User: The target is a non-heme iron oxygenase ferredoxin subunit from Chloroflexota.

Target sequence: MSDFRTIATTEQLPPGERIVVTVDENYIAVFNVGGTIYAIEDACTHDDGPLAEGMLIEDADNPKIECDRHGATFELKTGKPTFPAVVPIKRYPVRIEGNTIQIDVQSPY

Starting nanobody sequence: QVQLQESGGGLVQAGGSLRLSCVASGRIDDSIIMVWFRQAPGKERKFVAAILSTILTYAESVKGRFTISRDNAKNTVHLQMNSLKPEDTAVYYCHSFDIITGPEYWGKGTQVTVSS

Structure prediction before any mutation:
Amino acid sequence: MSDFRTIATTEQLPPGERIVVTVDENYIAVFNVGGTIYAIEDACTHDDGPLAEGMLIEDADNPKIECDRHGATFELKTGKPTFPAVVPIKRYPVRIEGNTIQIDVQSPY
Amino acid sequence: QVQLQESGGGLVQAGGSLRLSCVASGRIDDSIIMVWFRQAPGKERKFVAAILSTILTYAESVKGRFTISRDNAKNTVHLQMNSLKPEDTAVYYCHSFDIITGPEYWGKGTQVTVSS
Repeated sequence: MSDFRTIATTEQLPPGERIVVTVDENYIAVFNVGGTIYAIEDACTHDDGPLAEGMLIEDADNPKIECDRHGATFELKTGKPTFPAVVPIKRYPVRIEGNTIQIDVQSPY
Repeated sequence: QVQLQESGGGLVQAGGSLRLSCVASGRIDDSIIMVWFRQAPGKERKFVAAILSTILTYAESVKGRFTISRDNAKNTVHLQMNSLKPEDTAVYYCHSFDIITGPEYWGKGTQVTVSS
């Protein structure tokens, strides 16, 4: 069962910006990449480093976030990692309703 | 119509702390998102921190240094600002938005100046 909860407004997250949100003890990094909102767990699966502090690598259709500790990257669309990480990062469903950004933290994928 | 009034700004040395307050004339409940924005001279206004019910949200650049909190009995939101840097220098604005009904309101701002 989905449970979308408002975590921010669109004014809080313009294109190119990122925020970190805590919902039900989940630490979530939220990125606006060219108008598309991605929500991922804010912990690198290799070393628990906060991914919101990492470098965004923009591919034309496949943006990635690079963990700033050992250089693992994660695709924002799929969670797919690169060495040294081997476990995908969790992603959360995102919905925009009016000017609210909503996330379902109960349905990671 | 809700009125918002910020206080607590001032001049502080880098590494120091300030505590901002925003008092609302109306009730702050679980449908009201209370937000701090800041604007440096010549720059666009940028998000700092927000609180909605128990959900806390921070700009990455202030995470770990700033803490937003709410005192519902006093209709007040606080921003505890620690480990201040010169780049934190800005006018800080309190903002409220009712996620159900839609009205939003802005305070007049309070100046924070961090010297090196």

All structures and binding effects here are computed predictions, not experimental measurements.

What does the binder substitution Leu52Asn do?

Expert: Leu52Asn scores far below the starting design. Leu52, in the binder's CDR2 loop, rests against Thr6 on a target strand. Asparagine is similar in size but much more polar, so the loss may reflect a missing nonpolar contact. The mutant cannot be placed reliably on the target, which leaves its own contacts unknown.

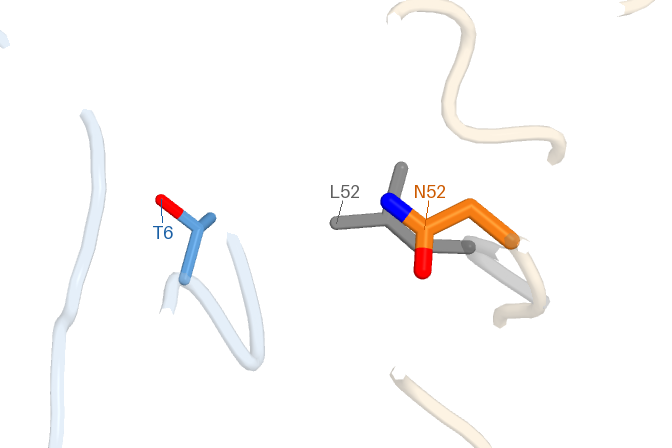
Leu52Asn is overlaid on the earlier design's pose, with the old side chain in gray, the new one in orange and target Thr6 in blue. Each close-up shows one of several predicted models, with close polar atoms joined by dashes; the text follows the consensus of the predictions, so the two can differ.

User: What about Leu56Val, also in CDR2?

Expert: This mutant is predicted to bind more weakly than the starting design. The backbone of Leu56 hydrogen-bonds to the backbone of target Thr22, whereas the mutant has no dependable binding position. Valine has the same backbone groups, so side-chain shape probably matters too: it is shorter than leucine and branches closer to the main chain.

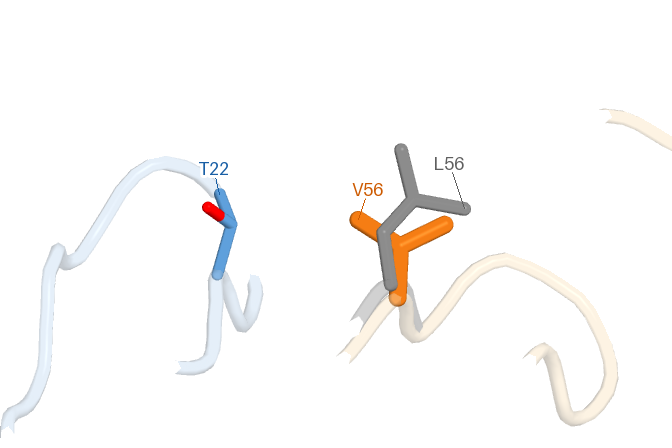
Leu56Val is shown beside target Thr22.

User: And Leu56Gln at the same position?

Expert: The predicted effect is strongly negative, so leucine stays. The modelled complex is too uncertain to show whether the bond to target Thr22 survives. One possibility is that leucine helps shield that bond from water or supports the local fold, and a flexible, polar glutamine does so poorly.

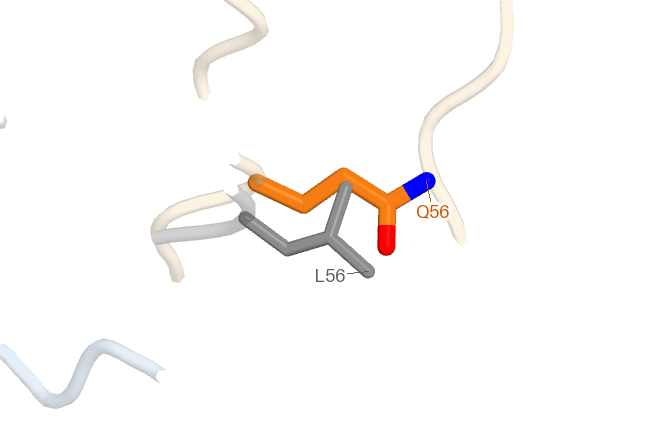
Leu56Gln is shown with no target residue close enough to draw.

User: How does Leu52His compare?

Expert: It scores about level with the starting design and is not kept. Histidine preserves the packing against target Thr6 and adds a hydrogen bond to that residue's backbone. An extra hydrogen bond need not be a net gain, since both partners must give up water to form it, and that may be the case here.

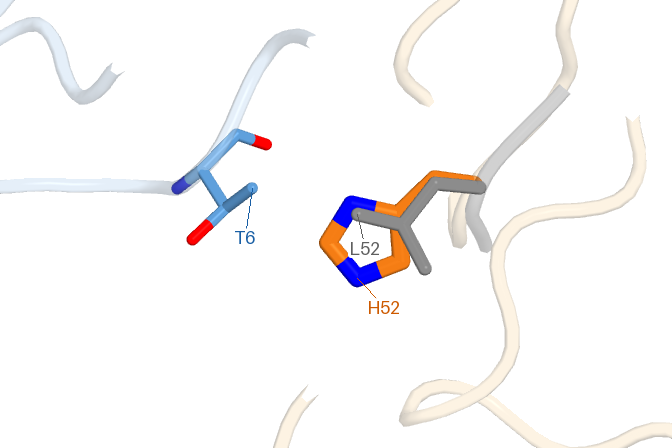
Leu52His is shown next to target Thr6.

User: What happens with Ile99Arg in CDR3?

Expert: Ile99Arg is computed to be highly unfavorable. In the starting design, Ile99 lies against target Thr6 and Thr100; with arginine, no trustworthy arrangement emerges. A compact nonpolar side chain can nestle against threonine methyl groups, while a long, charged one plausibly fits badly and finds no opposite charge on either residue.

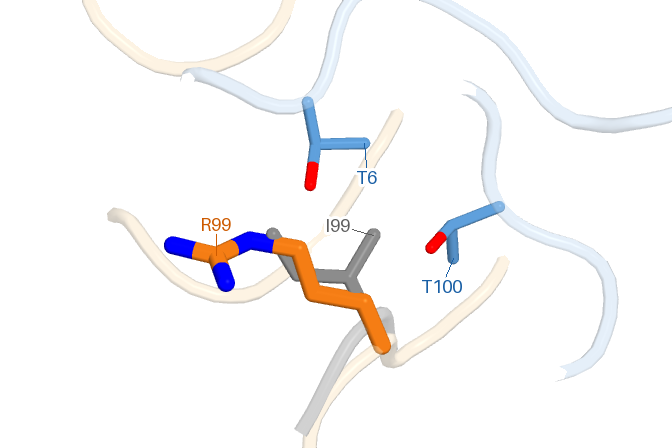
Ile99Arg is shown with target Thr6 and Thr100.

User: Back in CDR2, what does Thr57Ile do?

Expert: This mutant is predicted to bind much more weakly than the starting design. Thr57 hydrogen-bonds to the backbone of target Ile7 while fitting against target Ile19 and Val21. Isoleucine might seem suited to those nonpolar neighbors, but it replaces the hydroxyl with a bulkier group that cannot hydrogen-bond. Its placement is unresolved, so either the missing hydroxyl or crowding could be responsible.

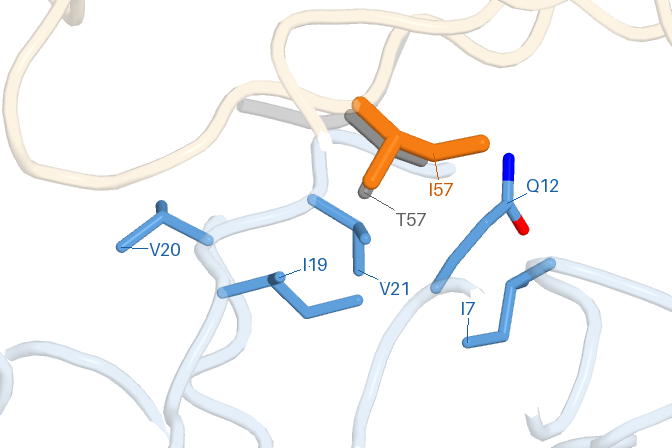
Thr57Ile is shown among target Ile7, Gln12, Ile19, Val20 and Val21.

User: How does Ile55Asn fare?

Expert: It scores far below the starting design. Ile55, in CDR2, covers a hydrophobic patch formed by target Ile7 and Val23, and the mutant yields no convincing complex. Asparagine's amide is probably a poor partner for these side chains, which offer it no hydrogen bonds.

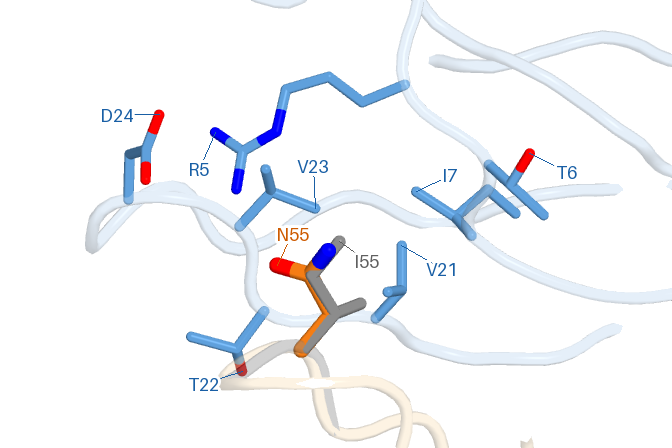
Ile55Asn is overlaid on the earlier design's pose, near target residues including Arg5, Ile7, Val21 and Val23.

User: What is the effect of Ser53Asp?

Expert: The predicted effect is essentially neutral, and serine stays. Neither serine nor aspartate makes a lasting contact with the target from this CDR2 position, which may be why an added negative charge matters so little.

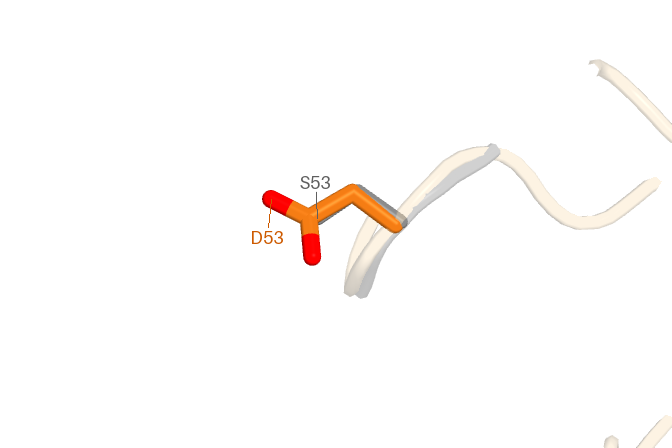
Ser53Asp is shown with no target residue near enough to include.

User: And Leu52Tyr?

Expert: Leu52Tyr is computed to be unfavorable relative to the starting design. Leucine's contact with target Thr6 gives way to an uncertain binding arrangement. Since histidine is tolerated here and asparagine is not, the site may need enough surface to cover Thr6 while lacking room for tyrosine's larger ring.

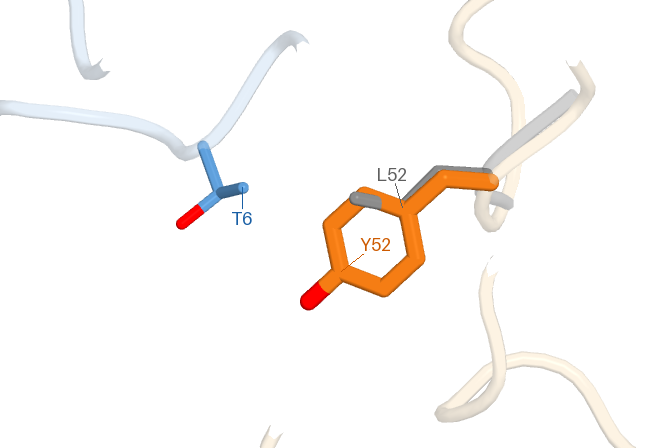
Leu52Tyr is shown alongside target Thr6.

User: What does Tyr58Leu do in CDR2?

Expert: This mutant is predicted to bind more tightly and becomes the best design so far. Leucine keeps the backbone hydrogen bonding that tyrosine makes with target Val20. The gains appear in the binder's framework: Glu60 forms a backbone hydrogen bond with target Arg18, and Lys63 forms a salt bridge with target Asp42. The smaller side chain may let this stretch settle more closely along the target strand.

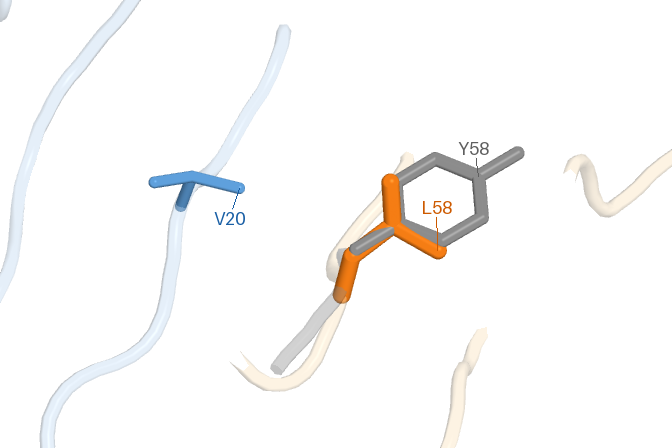
Tyr58Leu is shown with target Val20.

User: From that design, what about Leu58Ile?

Expert: It scores about the same as the best design so far, so Leu58 carries forward. The backbone bond to target Val20 persists, and binder Ile99 picks up packing against target Thr100 without a clear benefit. Position 58 seems indifferent to where an aliphatic side chain of this size branches.

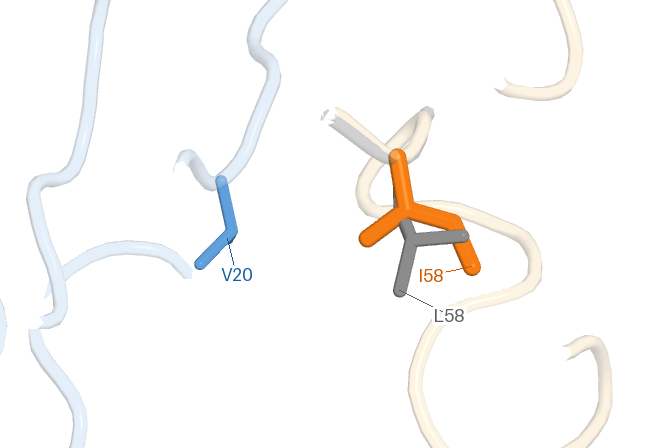
Leu58Ile is shown beside target Val20.

User: How does Phe97Asn in CDR3 compare?

Expert: Predicted binding is little changed, and phenylalanine is retained. Its ring lies against target Thr9 and Asn99, whereas asparagine only grazes them. Losing that packing at no clear cost suggests that a contact can be visible in a structure yet contribute little.

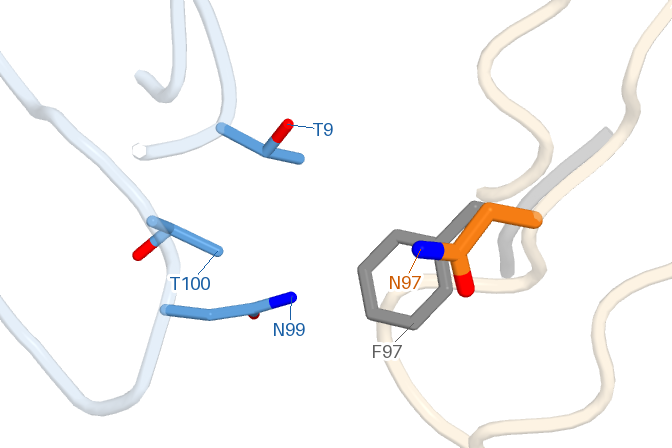
Phe97Asn is shown with target Thr9, Asn99 and Thr100.

User: What happens with Ile33Leu in CDR1?

Expert: Ile33Leu scores below the best design so far and is dropped. Isoleucine makes only glancing contact with target Ala8 and Gln12, and leucine is similarly marginal against Thr9 and Gln12. That small shift does not explain the loss.

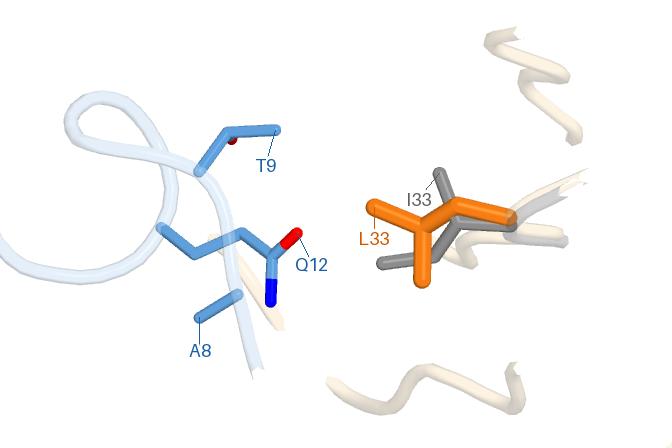
Ile33Leu is shown near target Ala8, Thr9 and Gln12.

User: What about Leu56Phe?

Expert: The predicted effect is large and negative. Leucine's backbone pairs with target Thr22, but the phenylalanine mutant has no well-defined position on the target. With valine and glutamine also unfavorable, hydrophobicity alone appears insufficient. Leucine's particular size and shape may be what supports the pairing.

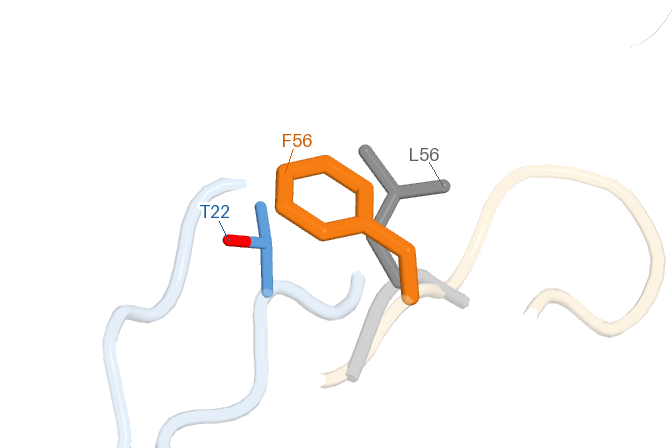
Leu56Phe is overlaid on the earlier design's pose beside target Thr22.

User: How does Glu104Gln in CDR3 fare?

Expert: Glu104Gln is computed to be favorable and joins Tyr58Leu in the best design so far. Neither side chain holds a consistent target contact in this comparison, and binder Ile55 loses its packing against target Arg5, so direct contacts do not account for the gain. In the starting design, however, Glu104 lies near target Glu11. A neutral amide of similar size may ease repulsion between those negative charges.

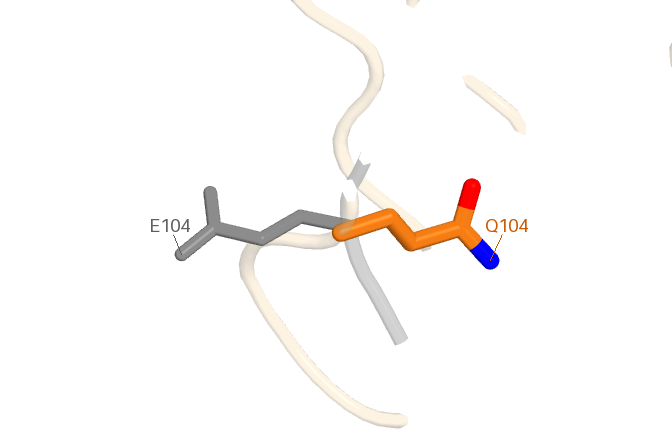
Glu104Gln is shown with no target residue within drawing range.

User: What does Ile33Phe do?

Expert: This mutant scores above the best design so far and takes its place. In the preceding design, Ile33 only skims target Thr6, Ala8, Thr9 and Gln12. Phenylalanine lies against the target strand at Ile7, Ala8 and Thr9. Its broad ring probably spans a gap that neither isoleucine nor leucine fills.

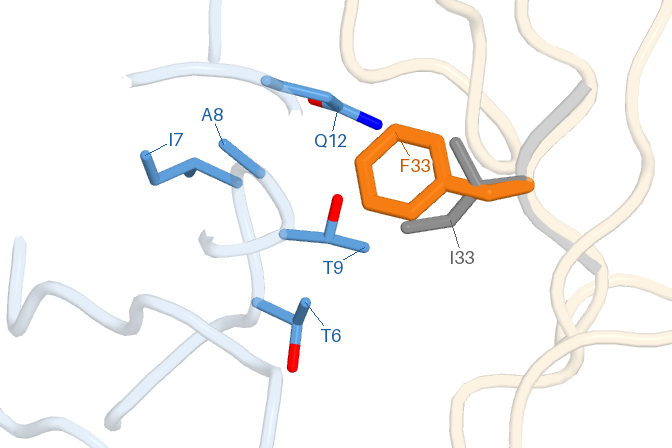
Ile33Phe is shown with target Thr6, Ile7, Ala8, Thr9 and Gln12.

User: With Phe33 in place, what about Val35Ala in CDR1?

Expert: The predicted effect is positive, and the substitution is kept. Valine and alanine both make only faint contact with Gln12, in a target helix. Nearby binder Phe33, though, extends its packing to target Thr6 and Gln12. Trimming position 35 may give the ring room to settle, although the benefit is untested without Phe33.

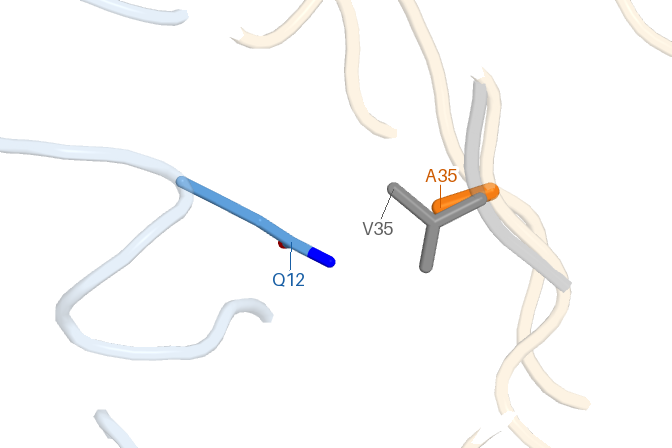
Val35Ala is shown near target Gln12.

User: And Ser53Gly?

Expert: It scores on a par with the best design so far, which stays unchanged. Like serine, glycine has no persistent contact with the target. Together with the aspartate result, this suggests that the side chain at this CDR2 position contributes little.

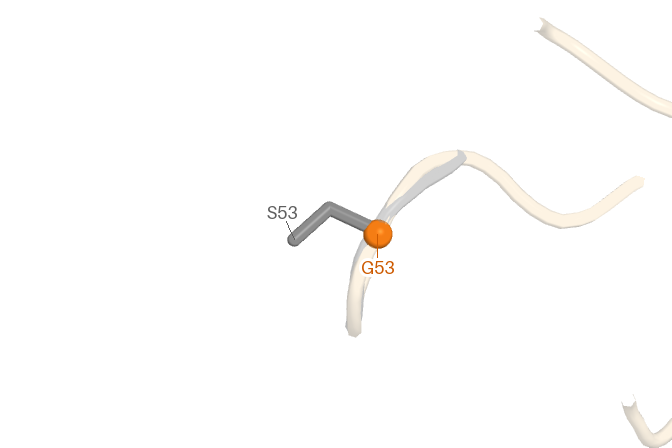
Ser53Gly is shown with no target residue close enough to appear.

User: Which design is best overall, and what does this target want from a binder?

Expert: The best design combines Ile33Phe, Val35Ala, Tyr58Leu and Glu104Gln, and it is predicted to bind much more tightly than the starting nanobody.

Final sequence: QVQLQESGGGLVQAGGSLRLSCVASGRIDDSIFMAWFRQAPGKERKFVAAILSTILTLAESVKGRFTISRDNAKNTVHLQMNSLKPEDTAVYYCHSFDIITGPQYWGKGTQVTVSS

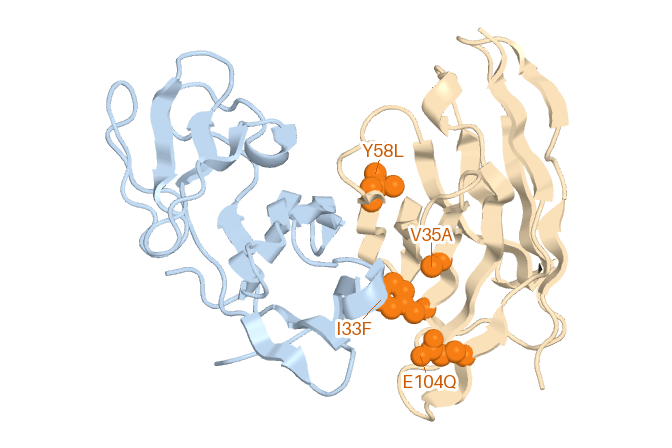
The final complex is shown with the target in pale blue, the binder in pale orange and the side chains changed by Ile33Phe, Val35Ala, Tyr58Leu and Glu104Gln as orange spheres.

The predictions favor a binder that pairs its backbone with a target strand, with Leu56, Leu58 and Glu60 bonding to target Thr22, Val20 and Arg18, respectively. Among the residues tried, they prefer leucine at 56 and leucine or isoleucine at 58. Around that pairing, they favor nonpolar Ile55 against target Ile7 and Val23, Thr57 for both hydrogen bonding and packing, and leucine or histidine at 52 against target Thr6.

In CDR1, they favor an aromatic ring at 33 with a small neighbor at 35, and in CDR3, neutral glutamine over glutamate at 104. The modelled framework adds packing from Phe37 and Phe47, plus salt bridges from Arg45, Lys46 and Lys63 to target Glu11, Glu17 and Asp42, though no mutant tests these. Binder positions 53 and 97 tolerate the changes tried.

The predictions argue most strongly against asparagine at binder position 52 or 55, glutamine or phenylalanine at 56, isoleucine at 57 and arginine at 99. They also disfavor tyrosine at 52, valine at 56 and leucine at 33, so even a swap between similar nonpolar side chains needs to suit the local shape.